# Reshaping a nanobody against 2'-5' RNA ligase

A lone valine stands out on this face of 2'-5' RNA ligase, a branched hydrophobic side chain on a helical surface made mostly of alanine. Beside the helices runs an acidic loop from near the target's N-terminus. All structures and changes in binding described here come from computation, with nothing measured at the bench.

Target sequence: MGEDGEPAEAAGESTDAAPAHPFVAVAFVDPTGIGQRFGKRHWPLHVTLLRFDTAPAAAHAAVAGAVAASGAALPLRVRIGADADFGYRGRVRVSLVEPDAGLQVLHDRLREAVAAVGGRIHSPQHTGHGFRPHVSVQGERRVHTGQVVTLATVALVDMAPDGDTDWRVPLEAWP

Starting nanobody: QVQLQESGGGLVQPGGSLRLSCAASGTVSISNAMGWYRQAPGKERELVASILSGDVTHYAESVEGRFTISRDNVKNTLYLQMNSLKPEDTAMYYCRDIFSESWGQGTQVTVSS

Predicted complex (target, then binder):
Amino acid sequence: MGEDGEPAEAAGESTDAAPAHPFVAVAFVDPTGIGQRFGKRHWPLHVTLLRFDTAPAAAHAAVAGAVAASGAALPLRVRIGADADFGYRGRVRVSLVEPDAGLQVLHDRLREAVAAVGGRIHSPQHTGHGFRPHVSVQGERRVHTGQVVTLATVALVDMAPDGDTDWRVPLEAWP
Amino acid sequence: QVQLQESGGGLVQPGGSLRLSCAASGTVSISNAMGWYRQAPGKERELVASILSGDVTHYAESVEGRFTISRDNVKNTLYLQMNSLKPEDTAMYYCRDIFSESWGQGTQVTVSS
């Protein structure tokens, strides 16, 4: 996720279009606090659930609704599987998460909620059936094959706080 | 066993109004994320309006300003008020929990002189 060539800032301003803002829903592996700002190349370890654009109030409502609709899936205990190379030309080293029905349901509910509020899903070929949950290696920090990690919350992360695409900030988490 | 029942459709002239109702029964709650969808002949179903937690609403561009989604949690009923109807609004209308995989029979809205 964080190093796989994230989209550049949108070109030009339009005063006539509903404002769409870039977000990502993630489950953090590293404890990460609401409002804890971090650089785009310095993500805490996490599993990306869905990257999307939408109006800000709609984003909060969509993620809240999707988590509520996912039942009591959280916390999820997931097992880390094999390494793989993702991203543009395979340049992002990741650890795959072994198939987990709860994680798939959570991802699917996020897709439905974002679509229901007119949001735009990034890289749709990697969603739904194509969803491949993983944890990207972050420098020397990583998860390891066979490790069981607990995904306790879903966080909504602002991908351009104050319009600055160099930074990220978790805005809200559920539960 | 879970059931949503749409009603309130009919034939109306352009510029007219209709109010659709969606009664939920069984274990279905309309307090979660709900939507109205429509399908015209030969076209794919499309989301018309949604209402999420905290009563956050969203509308398709084609109906914004003319349609209003609302709900009554006491009656467990979802509504769609449709004003200034146009022939292009002609379709079968369905209510749905947006996370559900099932669809009801819907209610037909026909806008014609």
């Amino acid at each position: 996720m964080g190093e796989d060539g994230e989209p550049a800032e949108a070109a030009g301003e339009s005063t006539d279009a509903a404002p769409a803002h870039p977000f990502v829903a993630v489950a953090f592996v590293d404890p990460t606090g609401i409002g804890q700002r971090f650089g785009k190349r310095h993500w805490p370890l996490h599993v990306t659930l869905l990257r999307f654009d939408t109006a800000p109030a709609a984003a909060h409502a969509a993620v809240a609704g999707a988590v509520a609709a996912s039942g009591a899936a959280l916390p999820l205990r997931v097992r880390i599987g094999a390494d793989a190379d993702f991203g543009y030309r395979g340049r992002v080293r990741v650890s795959l998460v072994e198939p987990d029905a709860g994680l798939q349901v959570l991802h699917d509910r996020l897709r439905e909620a974002v679509a229901a509020v007119g949001g735009r899903i990034h890289s749709p070929q990697h969603t739904g059936h194509g969803f491949r949950p993983h944890v990207s290696v972050q420098g020397e920090r990583r998860v390891h094959t066979g490790q069981v990690v607990t995904l306790a919350t879903v966080a909504l992360v602002d991908m351009a706080p104050d319009g600055d695409t160099d930074w990220r900030v978790p805005l809200e988490a559920w539960p | 066993q879970v059931q949503l029942q749409e009603s309130g459709g009919g034939l109306v002239q352009p510029g007219g109004s209709l109010r659709l109702s969606c009664a939920a029964s069984g274990t279905v709650s309309i307090s979660n994320a709900m939507g109205w969808y429509r399908q015209a002949p030969g076209k794919e179903r499309e989301l018309v309006a949604s209402i999420l937690s905290g009563d956050v609403t969203h509308y398709a561009e084609s109906v914004e300003g003319r349609f209003t989604i609302s709900r009554d949690n006491v009656k467990n009923t979802l509504y769609l008020q449709m004003n200034s109807l146009k022939p292009e609004d002609t379709a079968m209308y369905y209510c749905r929990d947006i996370f559900s995989e099932s669809w009801g029979q819907g209610t037909q809205v026909t806008v014609s002189s």

Residues are numbered sequentially along each chain, without an antibody scheme. Each design is made from, and compared with, the best so far, called the incumbent.

1. H58V, in CDR2, lowers predicted affinity. The histidine rests against target V117 and G118 and hydrogen-bonds to the V117 backbone, whereas the valine variant cannot be placed reliably. A shorter, nonpolar side chain cannot supply that bond, which may explain the loss.

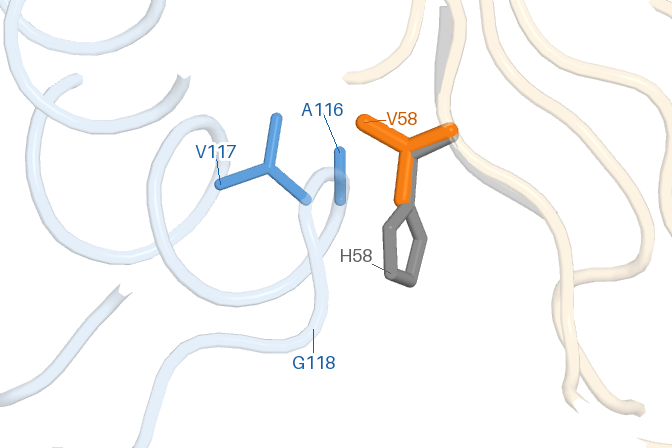
H58V overlaid on the earlier pose near target A116, V117 and G118, with the old side chain gray, the new one orange and target residues blue. Dashes in these pictures mark polar contacts in a single prediction; the text goes by what most predictions agree on, which may be fewer bonds.

2. With S50G, also in CDR2, predicted affinity falls. The serine hydrogen-bonds to the backbone of target A116, and with glycine no convincing complex forms. Small target side chains leave backbone accessible, so even one hydroxyl may be a useful anchor.

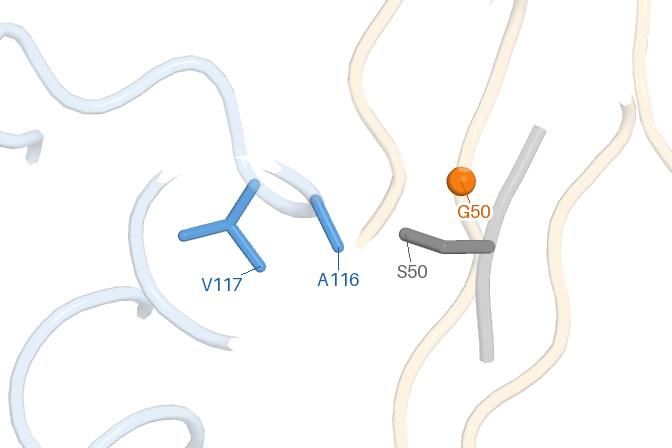
S50G beside target A116 and V117.

3. S50N and V56L change CDR2 together, and predicted affinity is lower. In the incumbent, S50 bonds to target A116 and V56 touches target A61, but the variant's position is uncertain. Both replacements are larger and could crowd a close fit, though neither can be blamed alone.

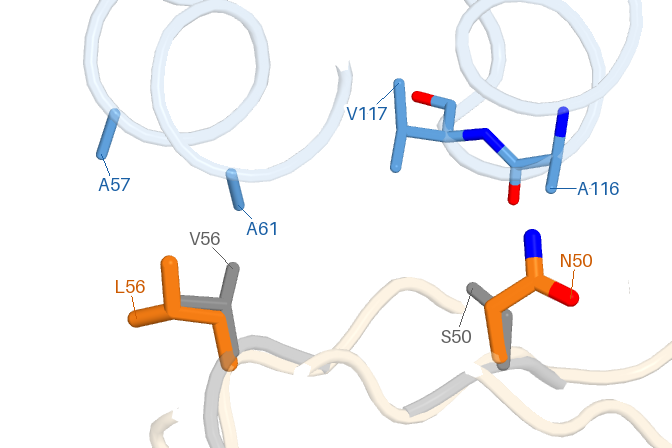
S50N and V56L overlaid on the earlier pose, with target A57, A61, A116 and V117.

4. N32D, in CDR1, raises predicted affinity and gives a new incumbent. Neither asparagine nor aspartate makes a lasting contact with the target here, and binder L52 loses its contact with target A62. The contacts do not explain the gain.

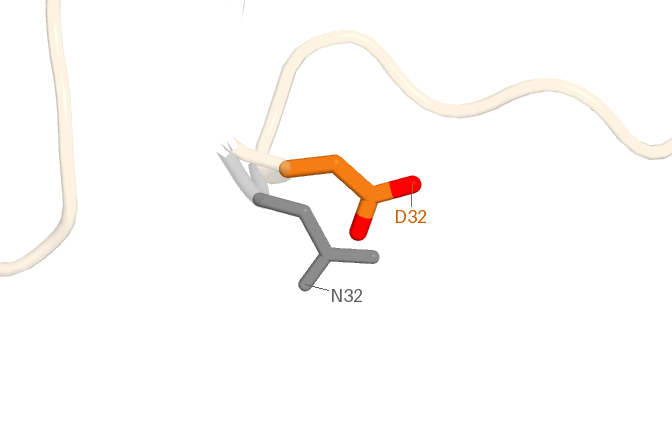
N32D, with no target residue near enough to draw.

5. Pairing S53P in CDR2 with S100A in CDR3 gives higher predicted affinity, and both swaps are kept. S53 only grazes target A61, while proline lies against target A64 and G65. Position 100 has no consistent contact either way. The binder shifts, returning its L52 to target A62 but bringing its E64 near the similarly negative target D16. Proline's rigid, nonpolar ring plausibly suits the flat helix, although its effect is not isolated.

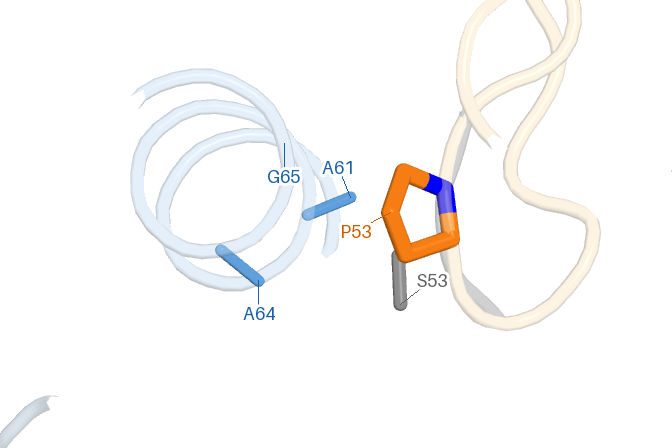
S53P near target A61, A64 and G65, with the old binder overlaid on the new pose.

6. After the CDR2 swaps L52G and D55E, predicted affinity falls sharply. L52 covers target A61, A62 and V117, and D55 touches target A10. The variant has no dependable binding mode. Stripping a leucine from a hydrophobic patch seems more damaging than lengthening an acid, but the two effects cannot be separated.

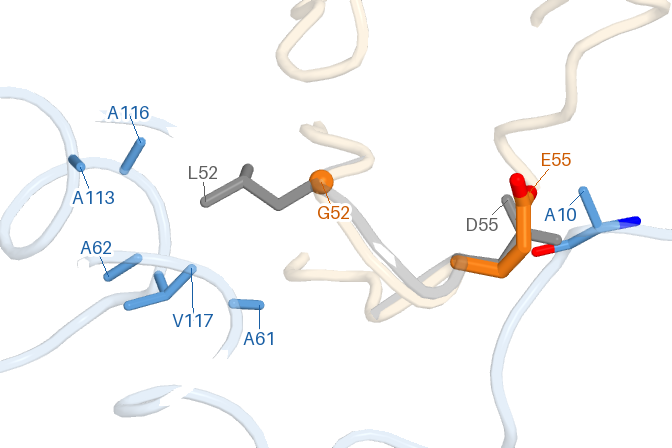
L52G and D55E overlaid on the earlier pose, with target A10, A61, A62 and V117.

7. S29T in CDR1 comes with Y59R in CDR2, and predicted affinity rises, making this design the incumbent. Neither residue at 29 engages the target steadily. Y59 merely brushes target A11, whereas arginine forms a salt bridge with target D16 and hydrogen-bonds to it through its own backbone. Binder S50 and I98 also gain packing on target A116 and A113, respectively. A better hold on the acidic loop may contribute to the pair's gain.

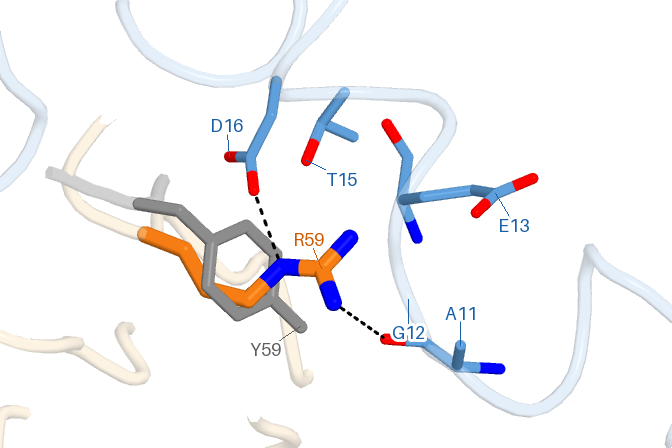
Y59R beside target A11, G12, E13, T15 and D16.

8. For H58Y in CDR2, predicted affinity is lower. Tyrosine still lies against target V117 and G118, but the hydrogen bond to the V117 backbone disappears and the binder moves. Taken with H58V, this suggests that histidine's size and polar geometry matter beyond simply covering the surface.

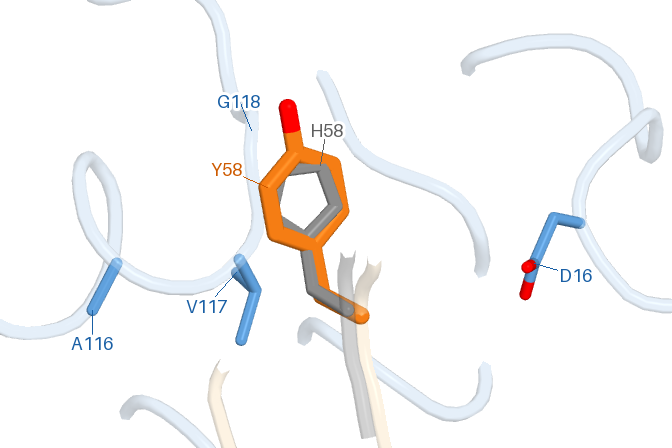
H58Y with target D16, A116, V117 and G118.

9. The CDR3 swap F99K leaves predicted affinity far lower. Phenylalanine spans target G65, A66 and A69 on one helix and R109, E112 and A113 on the other. With lysine, the modelled complex is unreliable. Although target E112 offers an opposite charge, a flexible, charged chain probably cannot replace a broad ring on this largely nonpolar patch.

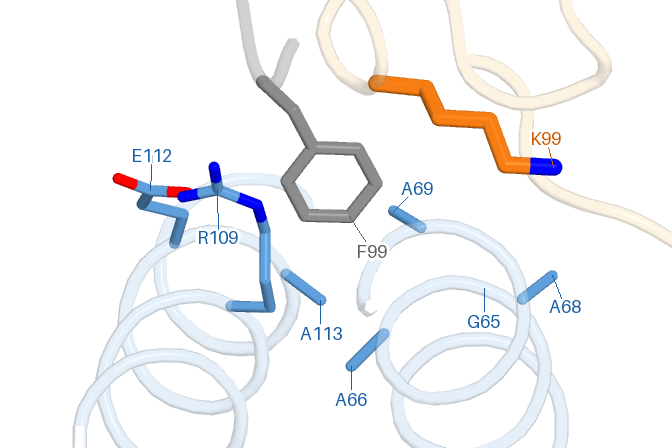
F99K overlaid on the earlier pose, among target G65, A66, A69, R109, E112 and A113.

10. D32N restores the starting CDR1 residue, and predicted affinity rises, so the swap is carried forward. The aspartate has no stable partner on the target, but asparagine now touches target G65 and hydrogen-bonds to its backbone. Binder R59 also adds packing against target D16. Asparagine makes no such bond in the starting design, so the intervening swaps and the shift in design 5 may have brought it within reach. A position's preference can depend on its surroundings.

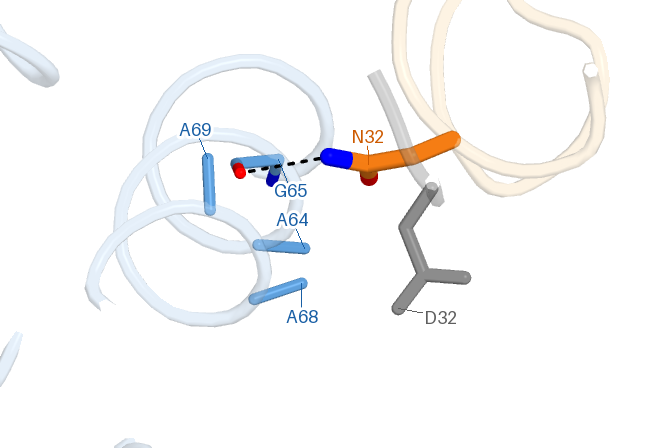
D32N beside target A64, G65, A68 and A69.

11. When P53I and R59F enter CDR2, predicted affinity falls steeply. Isoleucine meets target A64 and G65, as proline does. Phenylalanine keeps the backbone hydrogen bond to target D16 and touches target S14, but gives up the salt bridge. Binder T57, H58 and S70 gain hydrogen bonds to target S14, D16 and E9, respectively, while binder N32 loses packing on target G65. Lost loop rigidity or an aromatic ring beside a polar loop could outweigh the added bonds.

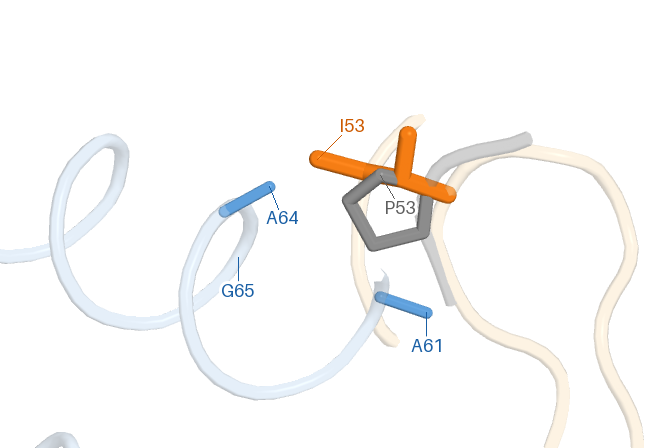
P53I beside target A61, A64 and G65.

12. L52F and V56L enlarge two CDR2 side chains, and predicted affinity is much lower. F52 retains the leucine's partners and adds target A113 and A116. L56 keeps target A57 but trades A61 for T15 and A58. Binder F99 picks up target A66, yet binder N32 loses both its bond and its packing with target G65, and binder P53 leaves target A64. The extra bulk may prop these neighbors away from the helix.

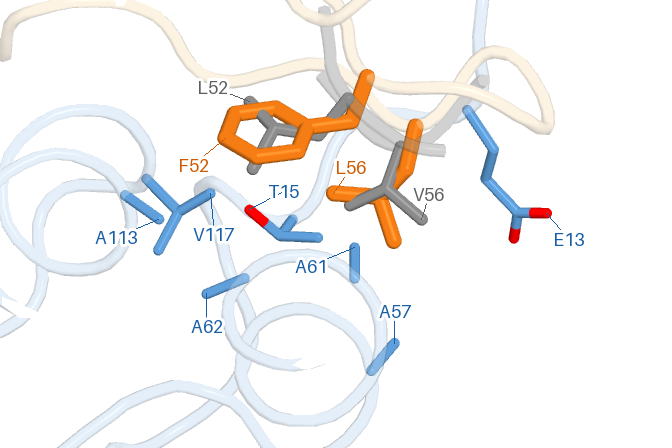
L52F and V56L with target T15, A57, A61, A62, A113 and V117.

13. I98R, in CDR3, brings a large fall in predicted affinity. Isoleucine sits on target A113 and A116, and the arginine variant finds no clear placement. Alanine methyl groups cannot compensate for burying a charge, which probably makes arginine a poor match.

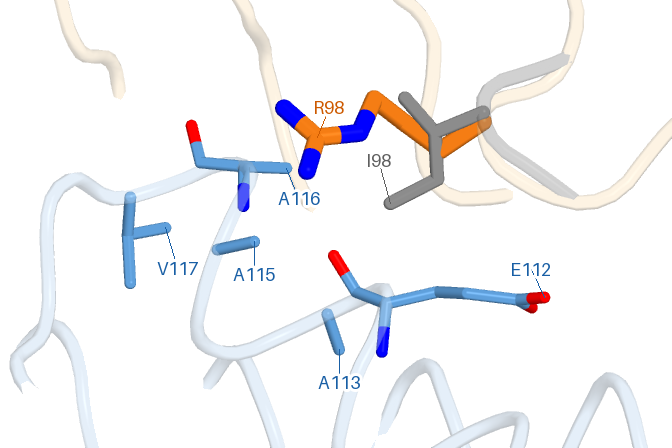
I98R overlaid on the earlier pose, near target E112, A113, A116 and V117.

14. With S50D and L52R in CDR2, predicted affinity is far lower. S50 touches and hydrogen-bonds to target A116, and L52 covers target A61, A62 and V117. The variant's contacts are too uncertain to read. Aspartate cannot donate a hydrogen bond as serine can, and arginine puts charge on a hydrophobic patch, so either swap could be responsible.

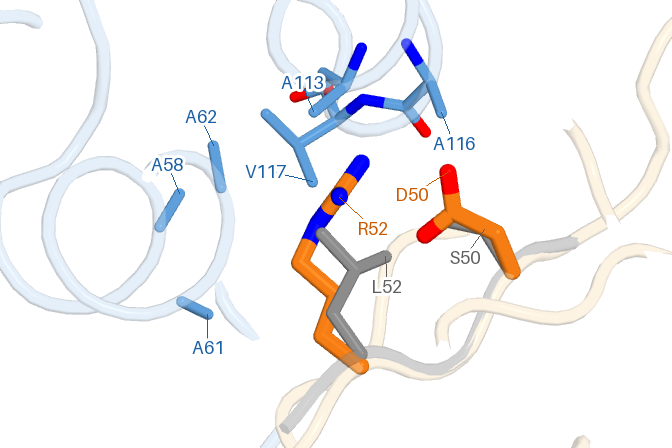
S50D and L52R overlaid on the earlier pose, with target A61, A62, A116 and V117.

15. R59T, in CDR2, leaves predicted affinity essentially unchanged, and the incumbent stays. Threonine keeps the backbone hydrogen bond to target D16 and replaces the salt bridge with a side-chain hydrogen bond. Binder T57, H58 and S70 gain the same bonds as in design 11. The positive charge thus appears replaceable, and its loss alone is unlikely to explain that design's fall.

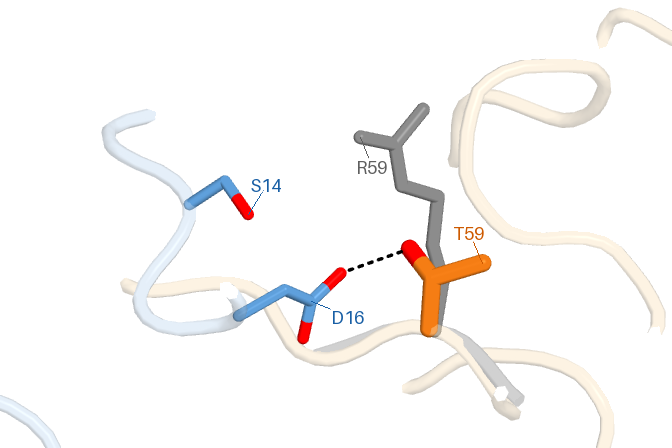
R59T beside target S14 and D16.

The best overall is design 10, with far higher predicted affinity than the start and a confidently modelled interface. It carries S29T, S53P, Y59R and S100A, with position 32 back at asparagine.

Final nanobody: QVQLQESGGGLVQPGGSLRLSCAASGTVTISNAMGWYRQAPGKERELVASILPGDVTHRAESVEGRFTISRDNVKNTLYLQMNSLKPEDTAMYYCRDIFAESWGQGTQVTVSS

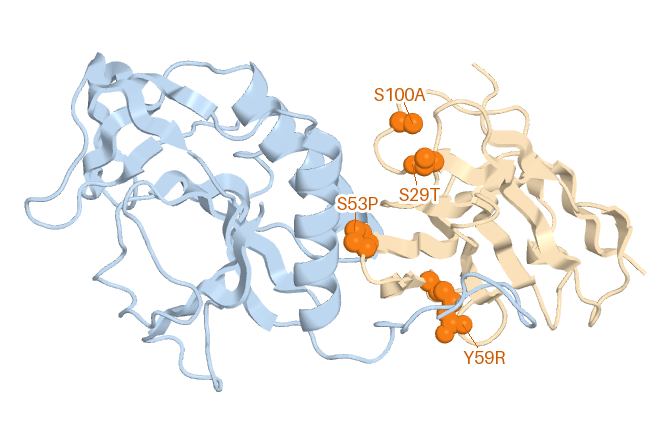
The final complex, with the target pale blue, the binder pale orange and side chains that differ from the start as orange spheres.

Against this target, the predictions favor closely fitted nonpolar side chains on the alanine-rich helices: binder L52, P53, V56 and I98, with aromatic F99 spanning both helices. They also favor polar groups that reach the target's backbone, namely binder S50 to A116, H58 to V117 and, in the final pose, N32 to G65. Along the acidic loop, binder D55, T57 and R71 make backbone hydrogen bonds, and position 59 does comparably well with arginine or threonine facing target D16. The changes to avoid, as modelled, are putting charge on the nonpolar patches, removing the polar anchors, and hollowing out or overfilling CDR2, even when a larger residue touches more of the target.